# Side-chain swaps in an antibody Fv against a Pseudomonas DUF3630 protein

## The starting design

The starting design is an antibody Fv modelled against a DUF3630 domain-containing protein from Pseudomonas.

Target sequence: MKNKIPPSELSIEKMHSGRSCLNLTSSVDWECFPDYADFILELLGGSIISKSDGADVRIWEVLIDNEYFFLAFDDFPVMITLESKSPQGDDYLPAFKALLVEKS

Starting Fv: VH: QVQLVQSGAEVKKPGASVKVSCKASGYTFTIYYINWMRQAPGQGLEWMGWINPSDGETTYADKFQGRVTFTLDTSISTAYMELSRLRSDDTAVYYCARGTEDSLNVAFAYWGQGTLVTVSS VL: DVVMTQSPLSLPVTLGQPASISCRSSQSLEVINGISDLHWYLQKPGQSPQLLIYLSSVRASGVPDRFSGSGSGTDFTLKISRVEAEDVGVYYCMQSRHTPLTFGQGTKLEIK

The predicted pose of the binder on its target:
């Protein structure tokens, strides 16, 4: 599947916990999430560690450059995010955004 | 609009301590680290360390470890830097800074106006 | 500590002409493919530093497009396509990949 990365959908938010997340897109649905995840991880050089699919969400743990993240699909509203799990992971998200903007 | 306002200039004698304040406004104080830098007259910039306002955790550059302490008062959105056992080569302008929204903690888009600390015998 | 070395240290430039400043690090600053934890600041006379470029090439908000950053790993360049009078000051590179965070020694840009 060939995915576009529209730069206007990429944004970084600070969560209440102090951790950060990178919003990726609202244009990929539940069924297309696996192909999108593979596409994003290929660009970032990451791999899937585990998958957890619930009724309304898909939360996949991924490893990128020795840091763990959650690559998540939420169905309310539709959004795919890359969420940091650590202070070190927080520092990667700006670089991930910059790289994805380059490849868009 | 994000603003960092620092306390006024200080004159100190060798062996004393100084405490510089940095009052933040225009954003949620607990989300972004506060970084501290200094600049001796006519010299370059030197990073002293950071503090995470969400949990109070600090990292100090080794050069300052044991002499510097970062603290917070989150009720007034204020960070503090205290440097003890002052020497004449601690004379500098001291800055607080916060990162960009995109780079989070380390690309400093917002700086305080600077606080001159003069250490003279 | 990561040593950041700037060149030139003094840069006289004619108004309207391009300028280029080099910054080299003693260790790699690469975070991920082509993106490095290298940032550029300008300190105008009598002012606090201001961020120009972060992550080696991303222009900070409000910074004119005549400023651009490039490079990766250990070798970085800040370019000004056409120098204006307001560009006078000292330019610093800074790395944030390794603690302690370290600055280059500065490049003083002057209008000749």
């Amino acid at each position: 599947m060939k995915n576009k990365i529209p730069p206007s959908e990429l944004s970084i938010e600070k969560m209440h916990s102090g951790r950060s997340c990178l919003n990726l897109t609202s244009s990929v649905d539940w069924e297309c999430f696996p192909d999108y995840a593979d596409f994003i991880l290929e660009l970032l050089g990451g791999s899937i560690i585990s998958k957890s699919d619930g009724a309304d969400v898909r939360i996949w743990e991924v490893l990128i450059d020795n840091e763990y993240f959650f690559l998540a699909f939420d169905d309310f509203p539709v959004m795919i995010t890359l969420e940091s799990k650590s202070p070190q992971g927080d520092d990667y998200l700006p670089a991930f955004k910059a790289l994805l903007v380059e490849k868009s | 609009q994000v603003q960092l306002v620092q306390s006024g200039a200080e004159v100190k004698k060798p062996g004393a301590s100084v405490k510089v304040s940095c009052k933040a406004s225009g954003y949620t104080f607990t989300i972004y680290y506060i970084n501290w830098m200094r600049q001796a007259p006519g010299q370059g910039l030197e990073w002293m360390g950071w503090i995470n306002p969400s949990d109070g955790e600090t990292t100090y550059a080794d050069k300052f470890q044991g002499r510097v302490t970062f603290t917070l008062d989150t009720s007034i959105s204020t960070a503090y830097m205290e440097l003890s056992r002052l020497r004449s080569d601690d004379t500098a302008v001291y800055y607080c800074a916060r990162g960009t929204e995109d780079s989070l903690n380390v690309a400093f888009a917002y700086w305080g106006q600077g606080t001159l600390v003069t250490v003279s015998s | 500590d990561v040593v950041m070395t700037q060149s030139p240290l003094s840069l006289p430039v004619t108004l309207g002409q391009p300028a280029s400043i080099s910054c080299r690090s003693s260790q790699s600053l690469e975070v991920i493919n082509g993106i490095s934890d290298l940032h550029w600041y300008l300190q105008k006379p009598g002012q606090s530093p201001q961020l120009l470029i972060y992550l080696s090439s991303v222009r900070a908000s409000g910074v004119p497009d005549r400023f651009s950053g490039s490079g990766s790993g250990t070798d970085f360049t800040l370019k000004i396509s056409r120098v204006e009078a307001e560009d006078v000051g000292v330019y610093y590179c800074m790395q944030s990949r390794h603690t302690p965070l370290t600055f280059g020694q500065g490049t003083k840009l002057e209008i000749k």

The prefixes H: and L: mark the antibody's heavy and light chains, and residues without a prefix belong to the target. Numbering runs sequentially along each chain. Nothing here is measured in a lab: every structure and outcome comes from a computed prediction.

The light chain lies against a helical surface. In CDR-L1, L:V31 rests on Y92 and A95, while L:I32 nestles among L44, A95, F96 and L99. L:N33 meets L99, and L:I35 spans A95, A98 and L99. From CDR-L2, L:L55 covers P94.

The heavy chain reaches a neighbouring strand. In CDR-H1, H:I31 lies against K14 and forms a backbone hydrogen bond with it. In CDR-H3, H:L104 bridges I12 on the strand and the helical P94, while H:D102 makes a salt bridge with K97.

Each variant is built from and compared with the reference, the best design so far.

## Variant 1: H:I31V and H:D102Q

Together, H:I31V and H:D102Q leave predicted affinity about the same. The smaller valine only grazes K14, and the neutral glutamine trades the K97 salt bridge for contact with E13 and a hydrogen bond to the K14 backbone. Other new contacts may compensate: H:N52 hydrogen-bonds to K14, and H:E101 meets I12 and P94. The starting design remains the reference.

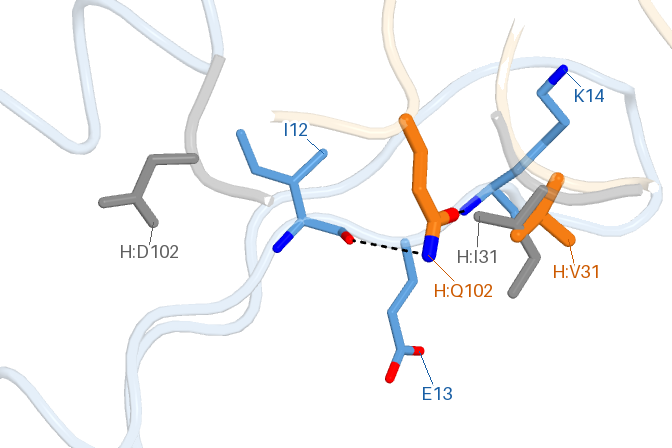
H:D102Q and H:I31V near I12, E13 and K14, with the old binder laid onto the new pose, old side chains in gray, new ones in orange and target residues in blue. These views use one predicted model apiece and draw its polar contacts as dashes; the text goes by what most predictions agree on, which may be fewer bonds.

## Variant 2: H:Y33I and L:V31I

Pairing H:Y33I with L:V31I is expected to reduce affinity. H:Y33, in CDR-H1, has no stable target contact in the reference, whereas L:V31 sits on Y92 and A95. The variant cannot be placed reliably, so neither swap can be singled out, and both are dropped.

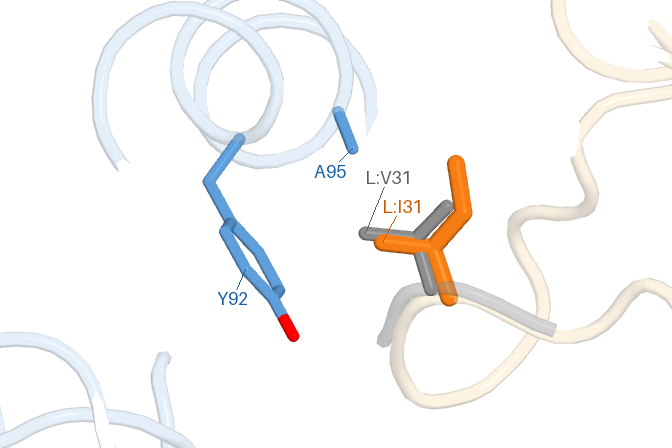
L:V31I beside Y92 and A95.

## Variant 3: H:L104H

With H:L104H, predicted binding is essentially unchanged. The more polar histidine keeps the P94 contact but loses I12, suggesting that leucine's hold on I12 adds little here. The reference stays.

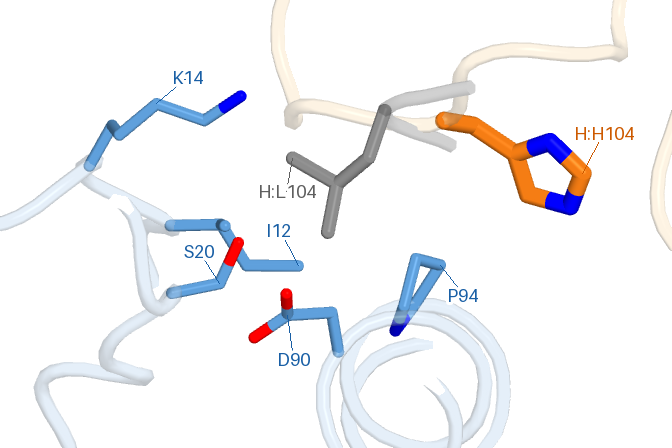
H:L104H with I12, K14, S20 and P94.

## Variant 4: L:I32V

L:I32V is also predicted to be roughly neutral. One carbon shorter, valine no longer reaches L44 but still covers A95, F96 and L99, apparently enough of this hydrophobic patch. The reference keeps isoleucine.

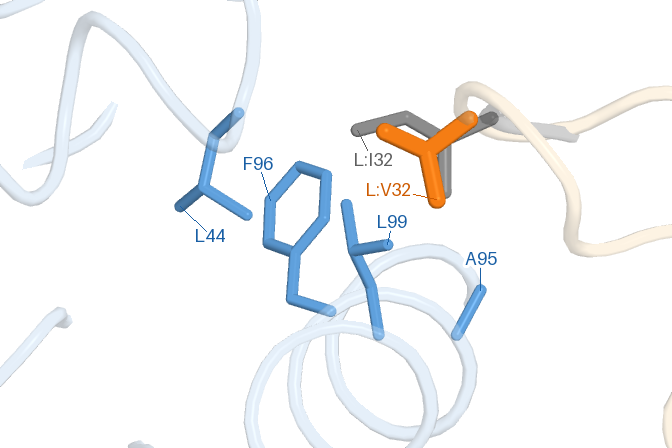
L:I32V among L44, A95, F96 and L99.

## Variant 5: H:S54F and L:N33K

Combining H:S54F with L:N33K brings a predicted gain. In CDR-H2, a serine with no lasting contact gives way to a ring that lies over K14, S17 and G18. On the light chain, asparagine's packing against L99 is replaced by lysine's glancing contacts with E42, L43, G45 and L99. H:S103 also settles against P94.

The surface buried by the ring is a plausible cause, though the pair does not separate the two swaps. Both enter the new reference.

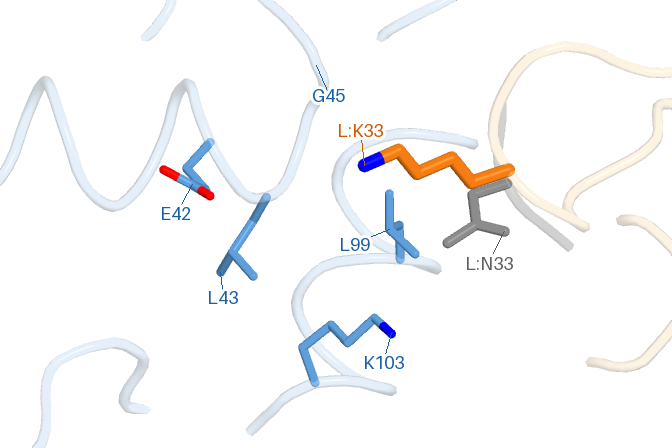
L:N33K near E42, L43, G45 and L99.

## Variant 6: H:F54M

H:F54M is predicted to weaken binding. Methionine merely brushes G18, where phenylalanine covers K14, S17 and G18. A flat, rigid ring seems to suit this stretch of strand and loop better than a flexible hydrophobic chain, and H:F54 stays.

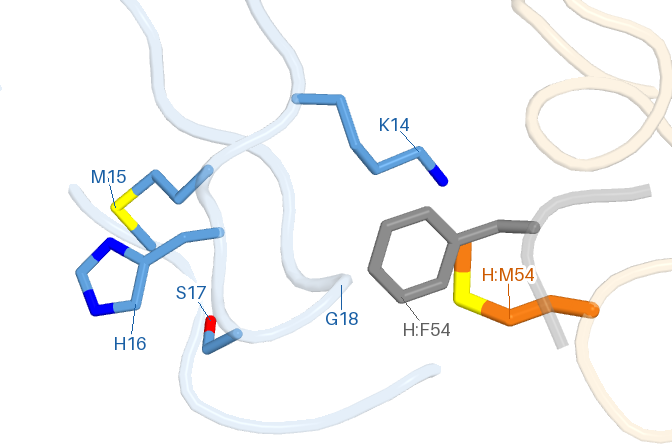
H:F54M beside the target segment from K14 to G18.

## Variant 7: H:L104F

H:L104F is expected to enhance affinity greatly. In the current reference, leucine contacts only I12, whereas phenylalanine extends along I12, E13 and K14. Even charged residues have nonpolar carbons near the backbone, and the broad ring probably buries some of these along with I12. This variant becomes the reference.

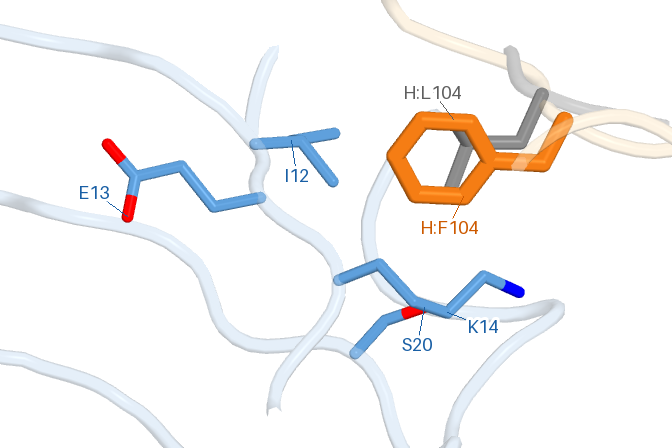
H:L104F against I12, E13, K14 and S20.

## Variant 8: H:E101Y

H:E101Y, in CDR-H3, gives a large predicted loss. Glutamate only skims I12, and tyrosine finds no consistent partner. So small a change in contacts does not explain the result. The glutamate is retained.

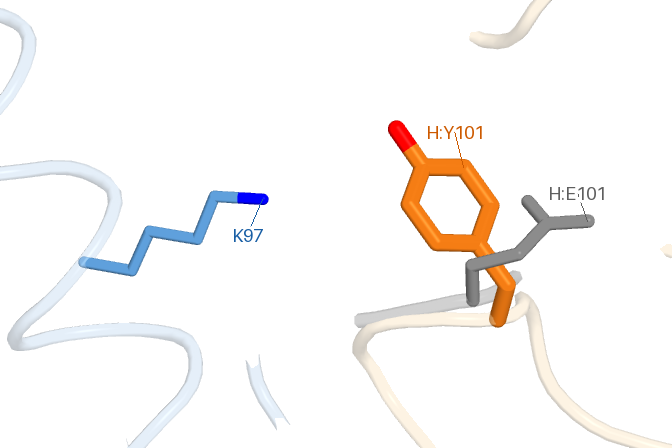
H:E101Y shown with K97.

## Variant 9: H:E101V and H:F104L

The variant carrying H:E101V and H:F104L is predicted to bind more weakly. Valine skims I12 much as glutamate does, while leucine keeps I12 but gives up E13 and K14. H:I31 also exchanges its packing against K14 for a backbone hydrogen bond. Given variant 7, losing the ring is the likely cause, and valine's own effect is unresolved. Neither swap is kept.

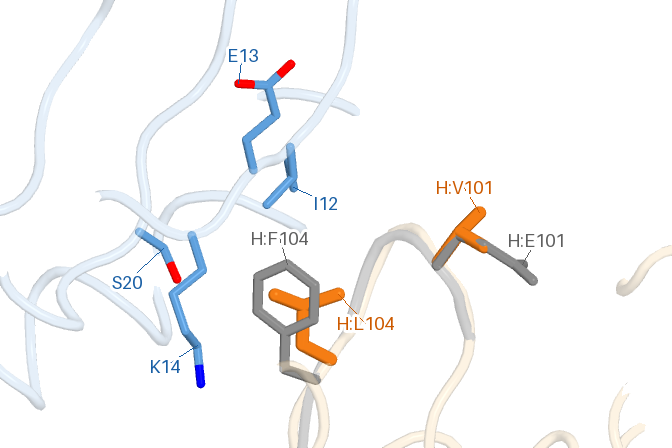
H:F104L and H:E101V near I12, E13, K14 and S20.

## Variant 10: H:V106L

H:V106L, in CDR-H3, is expected to reduce affinity. Valine has no regular target contact, and the longer leucine reaches D91 and P94. However, H:D102 loses its packing against K97, and H:N105 loses the hydrogen bond it makes to D91 in the reference. The extra bulk may displace its neighbours, so that new contacts cost more than they add. Valine stays.

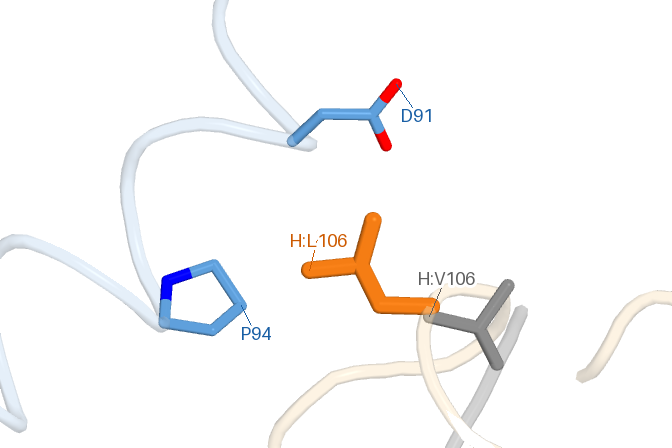
H:V106L beside D91 and P94.

## Variant 11: L:L55D

L:L55D is predicted to weaken binding sharply. Leucine covers the nonpolar ring of P94, and with aspartate no dependable binding pose emerges. Proline offers a carboxylate no hydrogen-bond donor, so burying a charge here is probably costly. The swap is discarded.

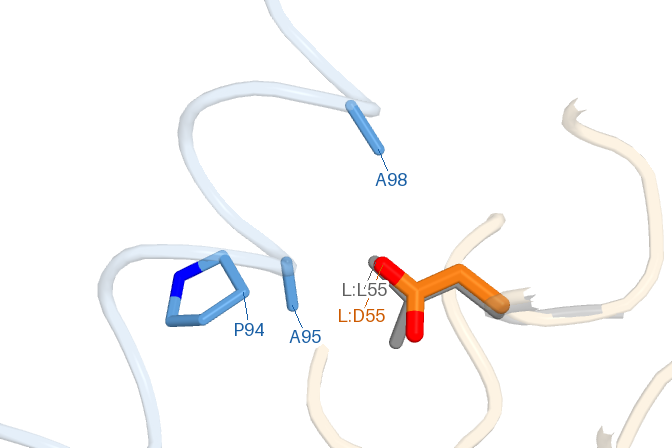
L:L55D near P94, A95 and A98, with the variant laid onto the reference pose.

## Variant 12: H:D102F

H:D102F produces a large predicted loss. Aspartate both lies against K97 and pairs with its positive charge, a pairing that phenylalanine cannot supply. The missing salt bridge is a reasonable suspect, although the variant's placement is too uncertain to read contacts from. Aspartate remains.

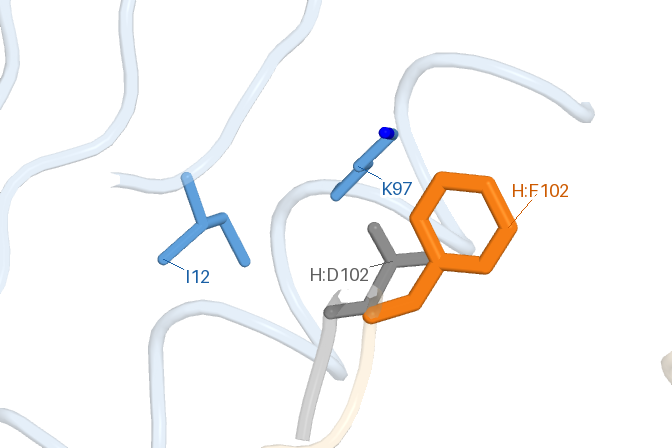
H:D102F with I12 and K97.

## Variant 13: H:F104E

With H:F104E, the Fv is predicted to bind far more weakly. Glutamate gains a salt bridge with K14, but the packing along I12, E13 and K14 disappears, as does the hydrogen bond from H:N105 to D91. One ion pair appears to be a poor exchange for these, and the reference stands.

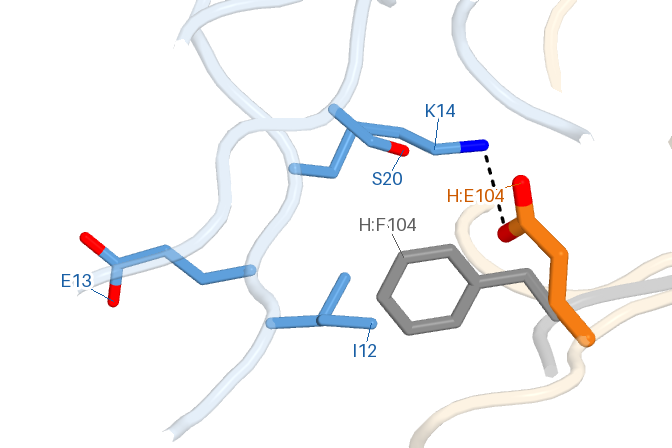
H:F104E beside I12, E13, K14 and S20.

## Variant 14: L:I35L

L:I35L results in a predicted loss. Both isomers contact A95, A98 and L99, and the variant even adds packing of H:D102 against I12 and L:L55 against A95. The contacts do not account for the loss, though isoleucine's branching may fit the helix better. It is retained.

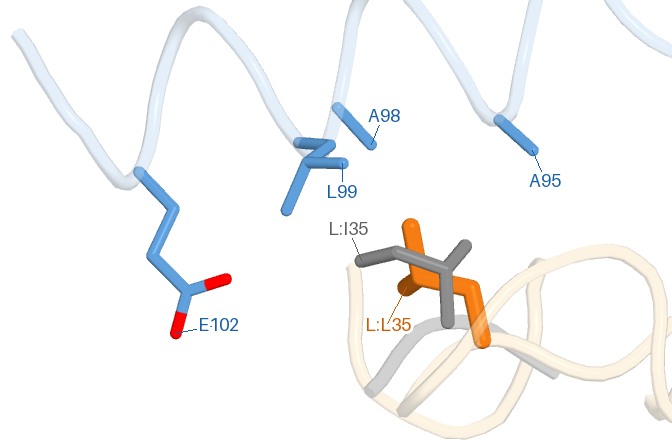
L:I35L against A95, A98, L99 and E102.

## Variant 15: H:F104I

H:F104I is expected to reduce affinity. In place of the ring's packing along I12, E13 and K14, isoleucine makes only faint contact with K14 and S20, although H:I31 gains a backbone hydrogen bond to K14. Hydrophobicity without the ring's breadth seems insufficient, and phenylalanine stays.

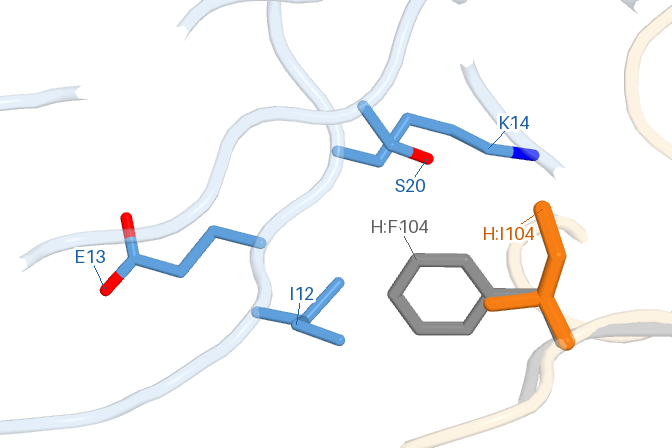
H:F104I near I12, E13, K14 and S20.

## Variant 16: H:F104R

H:F104R brings a steep predicted loss. Arginine lies along I12 and E13 and hydrogen-bonds to the I12 backbone, but loses the K14 contact. Placing a positive charge near that lysine, partly shielded from water, may outweigh the new bond. The reference is unchanged.

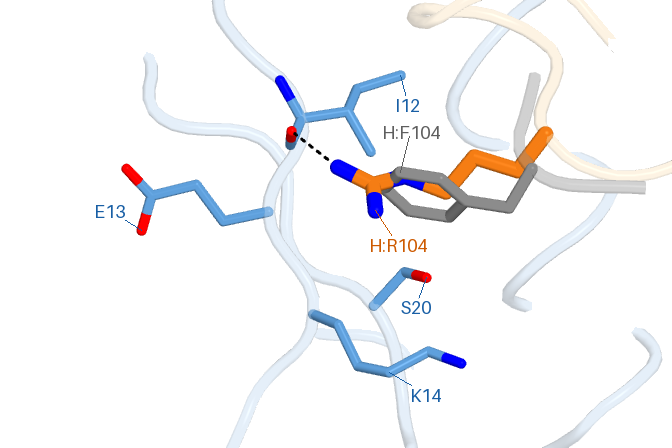
H:F104R with I12, E13, K14 and S20.

## Variant 17: H:D102I and H:N105R

Together, H:D102I and H:N105R are predicted to weaken binding greatly. They replace two polar CDR-H3 residues, the salt-bridge partner of K97 and the hydrogen-bond partner of D91. No trustworthy pose results, and either swap or both could be responsible. Neither is carried forward.

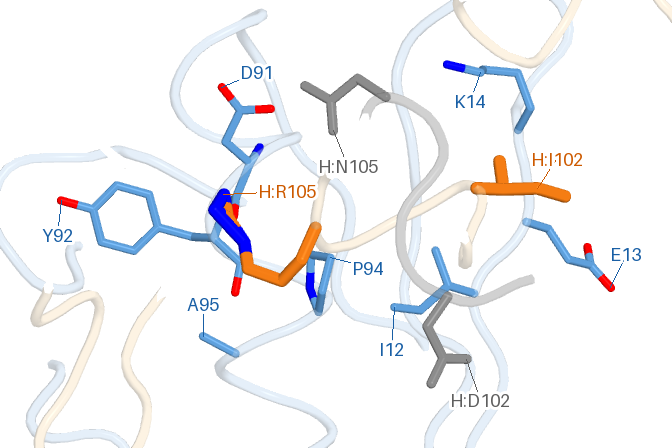
H:D102I and H:N105R near I12, K14, D91 and P94, with the variant laid onto the reference pose.

## Variant 18: H:D102E and L:L55M

Combining H:D102E with L:L55M is expected to reduce affinity severely. Glutamate keeps the packing and salt bridge with K97 and adds I12, while methionine keeps P94 and adds A95. These contacts leave the loss unexplained. Longer, more flexible side chains may cost more to hold in place, but the pair does not show which swap matters. Both are dropped.

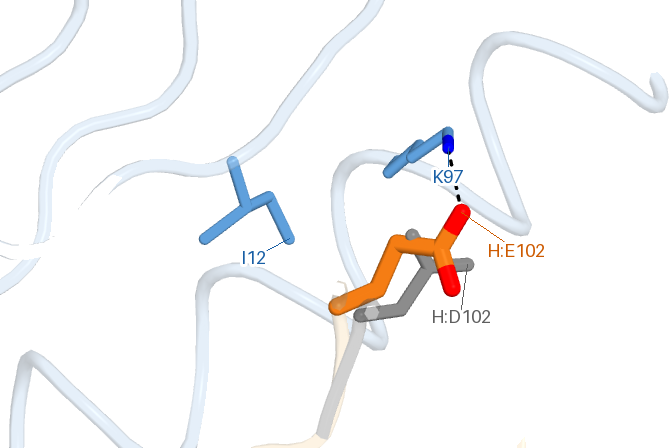
H:D102E beside I12 and K97.

## The final design

Variant 7 ranks highest in the series, carrying H:S54F, H:L104F and L:N33K. Its interface is modelled with confidence, and it is predicted to bind far more tightly than the start.

Final Fv: VH: QVQLVQSGAEVKKPGASVKVSCKASGYTFTIYYINWMRQAPGQGLEWMGWINPFDGETTYADKFQGRVTFTLDTSISTAYMELSRLRSDDTAVYYCARGTEDSFNVAFAYWGQGTLVTVSS VL: DVVMTQSPLSLPVTLGQPASISCRSSQSLEVIKGISDLHWYLQKPGQSPQLLIYLSSVRASGVPDRFSGSGSGTDFTLKISRVEAEDVGVYYCMQSRHTPLTFGQGTKLEIK

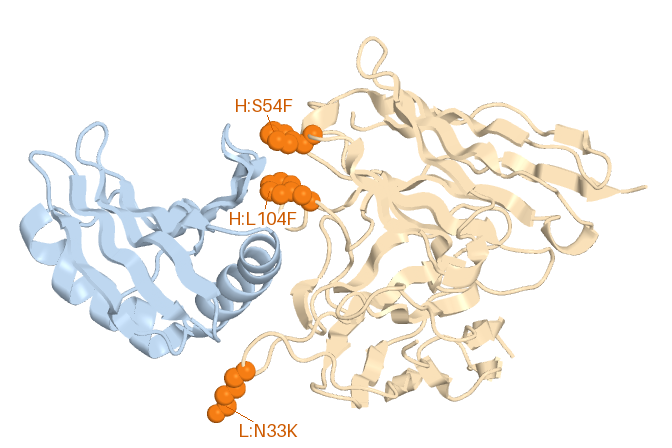
The whole final complex, with the target in pale blue, the binder in pale orange and the side chains that differ from the start as orange spheres.

## What this target wants from a binder

Along the strand and loop from I12 to G18, the predictions favor broad, nonpolar rings. H:F104 covers I12, E13 and K14, and H:F54 covers S17 and G18, with H:I31 also resting on K14. Leucine or isoleucine in place of H:F104 ranks lower, as does methionine in place of H:F54.

On the helical surface, the favored design uses branched hydrophobic side chains: L:V31 on Y92 and A95, L:I32 and L:I35 around A95 and L99, and L:L55 on P94. Valine is tolerated in place of L:I32, whereas L:I35 is preferred over leucine. Two short polar side chains complete the site, H:D102 pairing with K97 and H:N105 with D91.

The predictions argue against putting a charge in place of H:F104 or L:L55, a hydrophobic residue in place of H:D102, or extra bulk at H:E101 or H:V106. Added contacts alone are a poor guide, since several variants gain them and still lose predicted affinity.